A tyrosine flanked by two glycines marks this site on the N-acetyltransferase domain of SCO2625, an uncharacterized protein from Streptomyces coelicolor. The tyrosine sits in a loop leading into a strand, and the designs compared against this surface are minibinders of 66 residues.

Target sequence: MEPRVLRREEWDSWYGSLIRAFGGVPEPAEELELFRELTRVDRSIGVWERDGEAEACVGTTGSFDFRMTVPGGAQVRAAGVTMVSVAATHRRRGVLTSMMRRQLDDVRAWGEPLAVLTASEPAIYGRFGYGAATFSLSAEIDTSRVRLSVPAG

Starting design: MSSGGTPLYVRLLAKKDTTEEFKKIIQAVAQALYNEMGGDKEAFDKWLEDIRKDGPDLRDIDLTPN

The predicted pose of the binder on its target:
């Protein structure tokens, strides 16, 4: 089960895995279409388990392309990490570790100095080097790259 | 926990052959994390040791807080 970048045609299965992991109720069709359009598939990672001829998504993580003001006034790019889930049947099997490490490798390759998240269970992210910060942040999504990621052609 | 000042969890990243401007940015973020820890040098040093052990190598950047 090696983590890989999401393909657009995989979005329904990937997002369904995310919703199931949080015990979610299906969204109305309009909200579902909005989330499909907003997802940066080129910044999203799935972990897949082969089941015969099919694949099932067992892990998700993604990020938005933020700009943040850091102490000293500089603005820097940051990966806004979100949509992190592991299927209940696959916990404690290294899924989280493998996809978070792949994600940090990708962010580093993009030249983004920060990855940031908010979390209900912050202790699990400490082993990936996340530390608490309350310094003033402003965030802007770089929508110029959404066009290249969402609409094909 | 709400918008507009919600605490964030931050991971510092550095590329090999980091420029001096990038080093200054990383140092400023490290200082902010130290201040967030209440100036607790032991907690900061442990956090720093952990990220150098399990993540990208930041050893070439002086992260000593003021």
């Amino acid at each position: 089960m090696e983590p890989r970048v999401l393909r657009r045609e995989e979005w329904d299965s990937w997002y369904g895995s995310l919703i199931r992991a949080f015990g979610g109720v299906p969204e109305p069709a309009e909200e579902l279409e909005l989330f499909r359009e907003l997802t940066r598939v080129d910044r999203s990672i799935g972990v897949w388990e082969r089941d015969g001829e099919a694949e099932a998504c067992v892990g998700t993580t993604g990020s938005f392309d933020f700009r943040m003001t850091v102490p000293g006034g500089a603005q820097v790019r940051a990966a806004g990490v979100t949509m992190v889930s592991v299927a209940a049947t696959h916990r404690r099997r290294g899924v989280l570790t493998s996809m978070m490490r792949r994600q940090l490798d990708d962010v580093r390759a993009w030249g983004e100095p920060l990855a940031v998240l908010t979390a209900s269970e912050p202790a699990i992210y400490g082993r990936f080097g996340y530390g608490a910060a309350t310094f003033s942040l402003s965030a802007e999504i770089d929508t110029s790259r959404v066009r290249l990621s969402v609409p094909a052609g | 926990m709400s918008s507009g000042g919600t605490p964030l969890y931050v991971r510092l990243l550095a590329k090999k052959d980091t420029t001096e401007e990038f080093k200054k940015i990383i140092q400023a973020v490290a200082q902010a994390l130290y201040n967030e820890m209440g100036g607790d040098k032991e907690a900061f040093d442990k956090w720093l040791e952990d990220i150098r052990k399990d993540g990208p190598d930041l050893r070439d950047i002086d992260l000593t807080p003021n």

All structures and changes in binding described here come from computational prediction, not from laboratory measurement. Each variant is made from the best design so far and compared with it.

What does F22W do to binding? Phe22, in the binder's first helix, rests against Pro113 in a target loop.

Prediction: Binding stays about the same, and Phe22 is kept. The tryptophan still meets Pro113 and also reaches target Gly111 and Glu112. Binder Ile25 gains contact with Pro113, while binder Ala32 parts from target Pro71. Covering more of this loop with a larger ring seems to bring no net benefit.

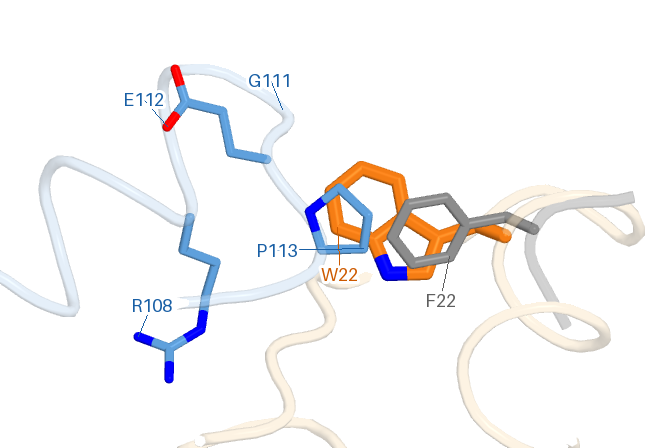
F22W near target Gly111, Glu112 and Pro113, with the old side chain in gray, the new one in orange and target residues in blue. The close-ups each come from a single predicted structure, whose polar contacts are dashed; some don't hold up in repeat predictions, and the text doesn't count them.

How does the design respond to I25A? Ile25, a turn further along the same binder helix, leans on target Val76.

Prediction: The mutation is predicted to strengthen binding and is carried forward. Ala25 only grazes target Val70, Ala74 and Val76, but binder Ala28 now meets target Pro71, binder Leu33 meets Gly131, and binder Glu36 meets Ala132. Binder Leu8 and Ala32 lose touch with target Leu137 and Pro71, respectively. The smaller side chain may let the helix settle more comfortably along its length.

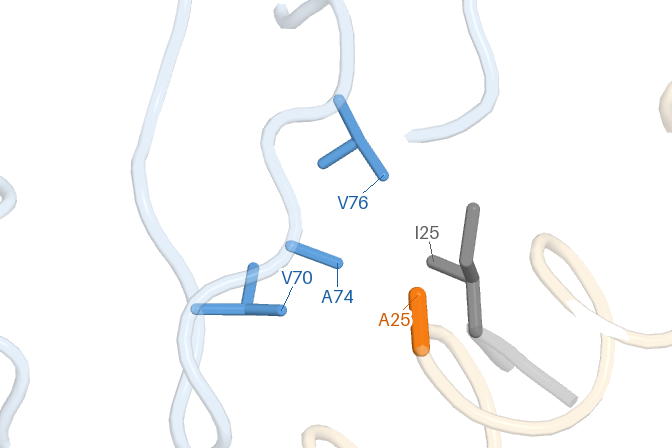
I25A beside target Val70, Ala74 and Val76.

What follows from G5Q? Gly5 lies in the binder's opening loop and has no lasting contact with the target.

Prediction: Binding is essentially unchanged, so Gly5 stays. The glutamine finds no steady partner either, which probably explains the result. Elsewhere, binder Lys15 picks up a contact with target Pro113, to no evident effect.

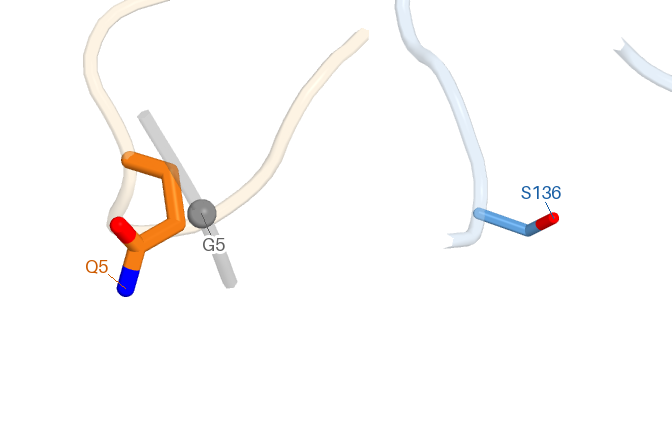
G5Q shown with target Ser136.

What is the effect of L13W? Leu13, in the loop after the binder's first strand, nestles against target Leu104, Val107 and Pro113, and its backbone hydrogen-bonds to that of Pro113.

Prediction: This variant is predicted to bind far worse and is dropped. The binder can no longer be placed reliably on the target, so its new contacts are unknown. A likely reason is that the hydrophobic patch accommodates a leucine but cannot take a broad indole ring without displacing the neighboring backbone.

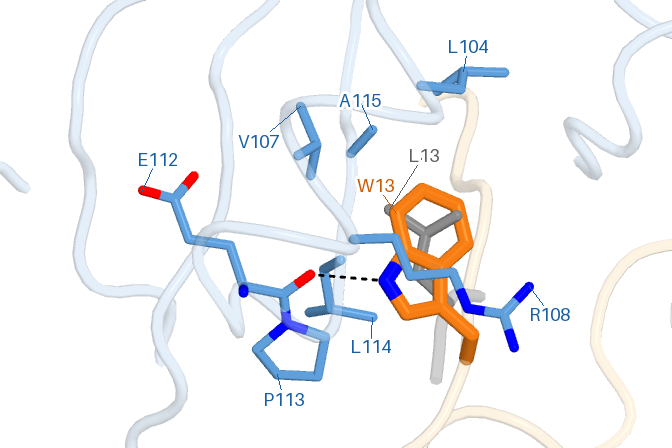
L13W among target Leu104, Val107, Arg108 and Pro113.

How does V10F fare? Val10, in the binder's first strand, touches target Val116 and Phe135 and shares a backbone hydrogen bond with target Gly131.

Prediction: Binding is predicted to weaken greatly, and Val10 is retained. No trustworthy bound arrangement emerges. Because backbone hydrogen bonds hold this strand close to the target, a phenyl ring probably has too little room here and may force the two apart.

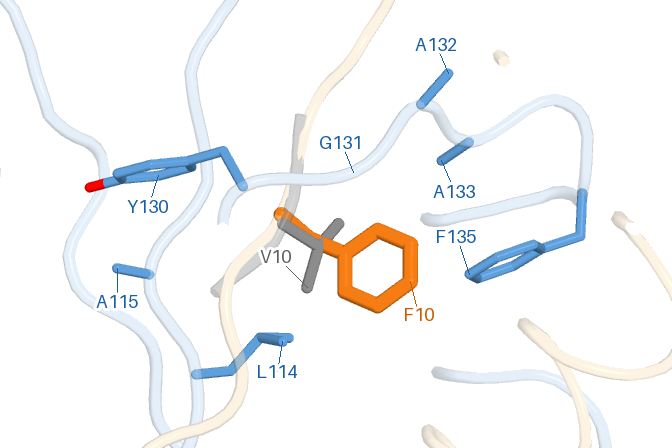
V10F with target Leu114, Gly131, Ala133 and Phe135.

What happens with L33I? Leu33, in the binder's first helix, lies against Gly131 and Ala133 of a target strand.

Prediction: The variant is predicted to bind better and becomes the best design so far, now carrying I25A/L33I. Isoleucine keeps the contact with Gly131 and gives up the one with Ala133, so the contacts do not explain the gain. The two side chains are equal in size, and branching nearer the backbone may simply fit this spot better.

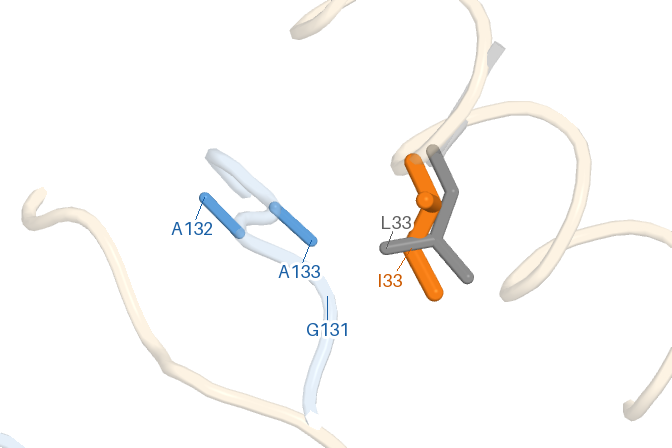
L33I next to target Gly131, Ala132 and Ala133.

What does W47T mean for binding? Trp47, in the binder's second helix, donates a hydrogen bond to the backbone of target Gly129.

Prediction: The mutation is predicted to weaken binding severely and is not kept. The modelled complex is too uncertain to show new contacts. Threonine can also donate a hydrogen bond, but it is probably too short to reach Gly129, and removing so large a ring may loosen the binder's own core.

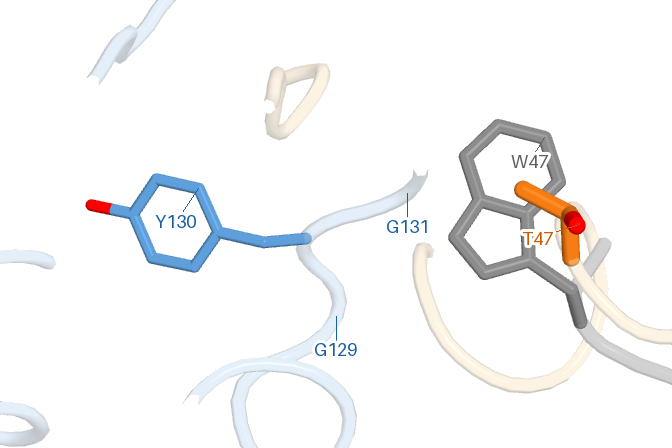
W47T near target Gly129, Tyr130 and Gly131.

How does M1V compare? Met1, at the tip of the binder's opening loop, makes no persistent contact with the target.

Prediction: Binding is much as before, and Met1 remains. Valine likewise has no settled partner, so exchanging one hydrophobic side chain for another at this end appears to matter little.

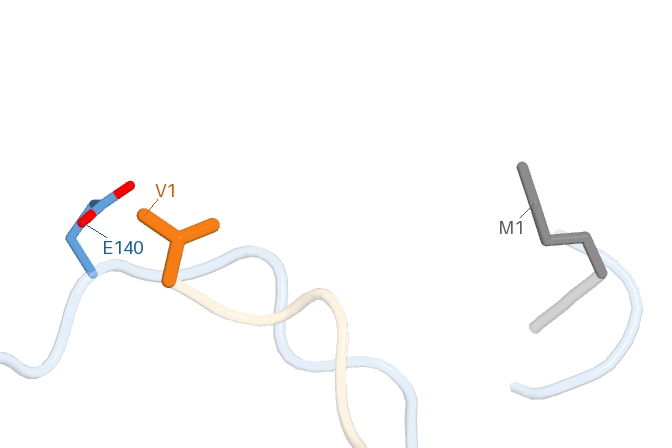
M1V shown with target Glu140, the old binder laid onto the new pose.

What comes of I51N? Ile51, a turn beyond Trp47 in the binder's second helix, rests on target Gly129.

Prediction: This variant is predicted to bind worse, so Ile51 stays. The asparagine forms a hydrogen bond to the Gly129 backbone. Binder Leu8 and Val10 gain contacts with target Leu137 and Phe135, respectively, while binder Val29 loses its contact with Phe135. The new bond apparently fails to repay the loss of nonpolar packing and the cost of stripping water from an amide.

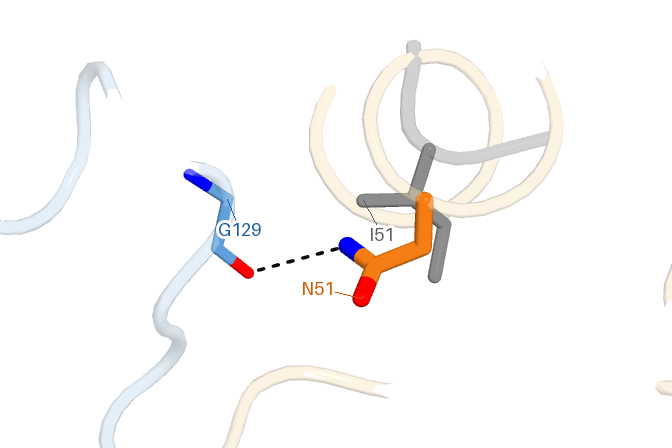
I51N beside target Gly129.

What does L13I do? In the best design so far, binder Leu13 touches target Val107 and Pro113 and has its backbone hydrogen bond to Pro113.

Prediction: Binding holds about level, and leucine is kept. Isoleucine preserves these interactions and also reaches target Arg108. Taken with L13W, this suggests that the position accepts a medium aliphatic side chain of either shape, but not a much bulkier ring.

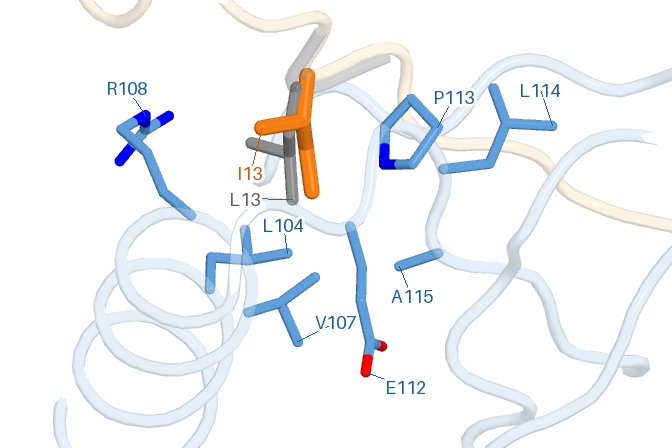
L13I among target Leu104, Val107, Arg108 and Pro113.

How does the design respond to V10S? Binder Val10 currently sits against target Val116, with its backbone bonded to target Gly131.

Prediction: Much weaker binding is predicted, and the variant is set aside. The binder has no dependable position on the target. Serine is small enough to fit, but it probably leaves a gap and puts a hydroxyl in hydrophobic surroundings. Together with V10F, the result points to a need for both modest size and nonpolar character.

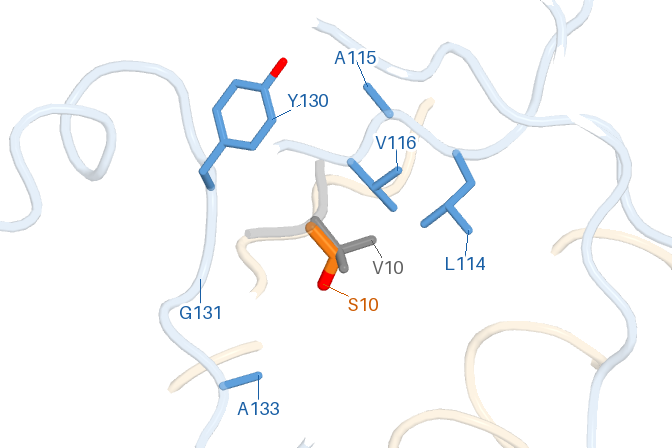
V10S with target Leu114, Val116 and Gly131.

What is the effect of I51E? The isoleucine at binder position 51 presents a nonpolar surface to target Gly129.

Prediction: The variant is predicted to bind far worse and is not carried forward. Glutamate still lies against Gly129, and binder Trp47 gains contact with target Gly131, so lost contacts are not the explanation. More likely, a partly buried negative charge is costly near the loop's backbone carbonyls. That would fit the milder penalty for asparagine, which is neutral and can donate a hydrogen bond.

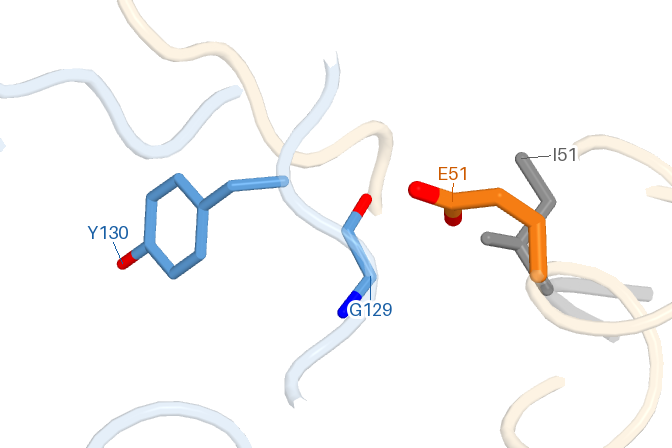
I51E beside target Gly129 and Tyr130.

What happens with F22E? The ring of binder Phe22 still lies against target Pro113.

Prediction: Binding is predicted to strengthen, making F22E/I25A/L33I the best design so far. Glutamate keeps the Pro113 contact, presumably through its methylene groups. Binder Ser2 now touches and hydrogen-bonds to target Thr134, and binder Val10 gains contact with target Leu114. Position 22 may be exposed enough to prefer a flexible side chain with a polar tip, although the shifts elsewhere could also contribute.

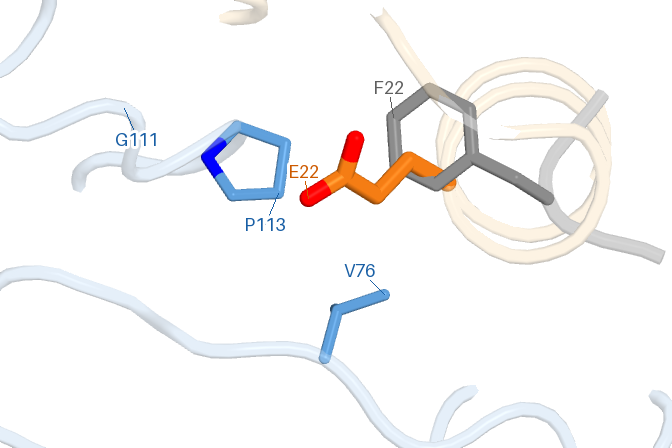
F22E near target Val76, Gly111 and Pro113.

How does G55N fare? Gly55, in the loop after the binder's second helix, only brushes target Arg108.

Prediction: This variant is predicted to bind better, and G55N joins the mutations carried forward. Asparagine makes equally faint contact with Arg108, and binder Ser2 loses its interactions with target Thr134. The contacts do not account for the gain. Asparagine can adopt some of the turn conformations typical of glycine, so it may steady the loop.

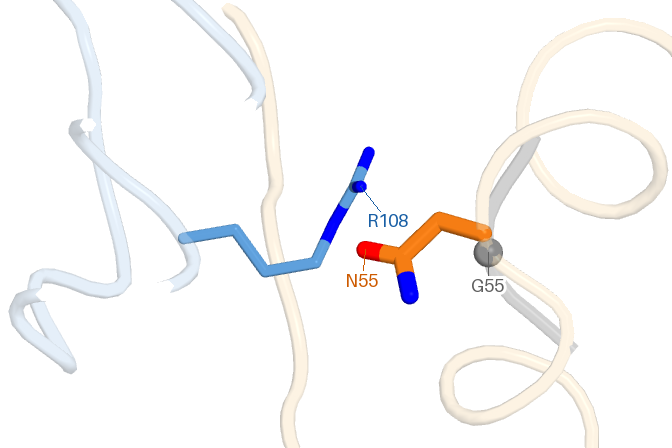
G55N shown with target Arg108.

What follows from Y9V? Tyr9, in the binder's first strand, pairs through its backbone with target Leu117 and touches target Leu117, Ala119, Ala123, Tyr130 and Ala132.

Prediction: Binding is about the same, so Tyr9 remains. Valine keeps the backbone bond and the contacts with Leu117, Tyr130 and Ala132, and trades the others for target Pro122 and Tyr125. Binder Thr6 gains a backbone hydrogen bond with target Phe135, while binder Leu8 loses touch with target Val116. The aromatic ring seems dispensable when a strand-favoring hydrophobic residue maintains the pairing.

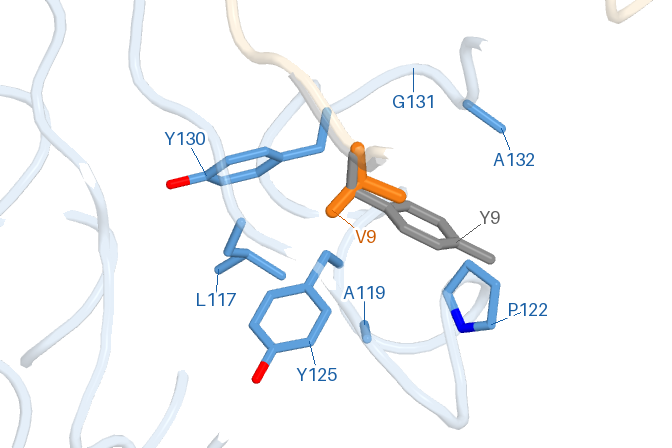
Y9V among target Leu117, Pro122, Tyr125, Tyr130 and Ala132.

What does E22R do to binding? Binder Glu22 now rests against target Val76 and Pro113.

Prediction: Little changes, and Glu22 is kept. Arginine touches Pro113, leaves Val76 and donates a hydrogen bond to the backbone of target Gly111. Binder Lys15 gains a hydrogen bond to the backbone of target Ala109, and binder Leu8 parts from target Val116. Since opposite charges fare alike, the earlier gain at this position probably reflects polarity or flexibility more than the sign of the charge.

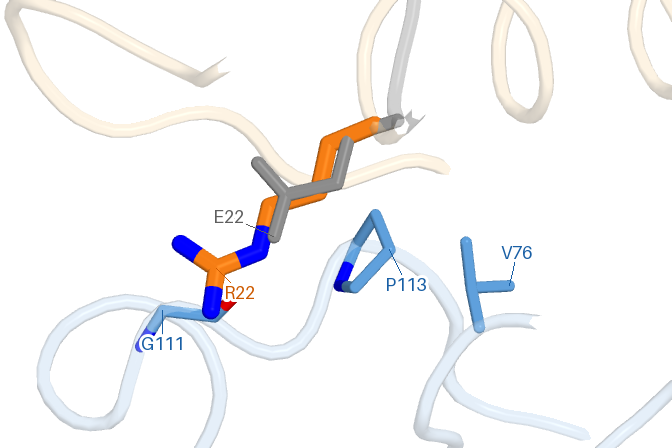
E22R near target Val76, Gly111 and Pro113.

The best design overall carries F22E/I25A/L33I/G55N. It is predicted to bind far better than the starting design, and its interface is modelled with confidence.

Final design: MSSGGTPLYVRLLAKKDTTEEEKKAIQAVAQAIYNEMGGDKEAFDKWLEDIRKDNPDLRDIDLTPN

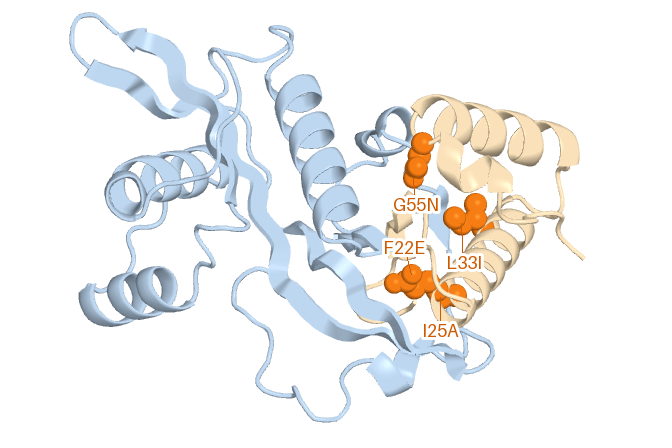
The whole final complex, with the target in pale blue, the binder in pale orange and the side chains of F22E/I25A/L33I/G55N as orange spheres.

The predictions favor a binder anchored by backbone hydrogen bonds, with binder Leu8, Tyr9, Val10, Arg11 and Leu13 pairing with target Ala133, Leu117, Gly131, Ala115 and Pro113, respectively. Binder position 10 calls for a compact hydrophobic residue such as valine against target Leu114 and Val116. Position 13 takes leucine or isoleucine, and position 9 does about as well with valine as with tyrosine.

Along the binder's first helix, the predictions prefer a small alanine at 25 facing target Val76, isoleucine at 33 over target Gly131, and a long charged side chain of either sign at 22 beside target Pro113. In the second helix they favor Trp47 as a hydrogen bond donor to target Gly129 and nonpolar Ile51 against the same residue, with asparagine at 55 in the following loop.

The changes to avoid in the binder, by these predictions, are bulky rings at 10 and 13, a small polar residue at 10 or 47, and a polar or especially an acidic side chain at 51.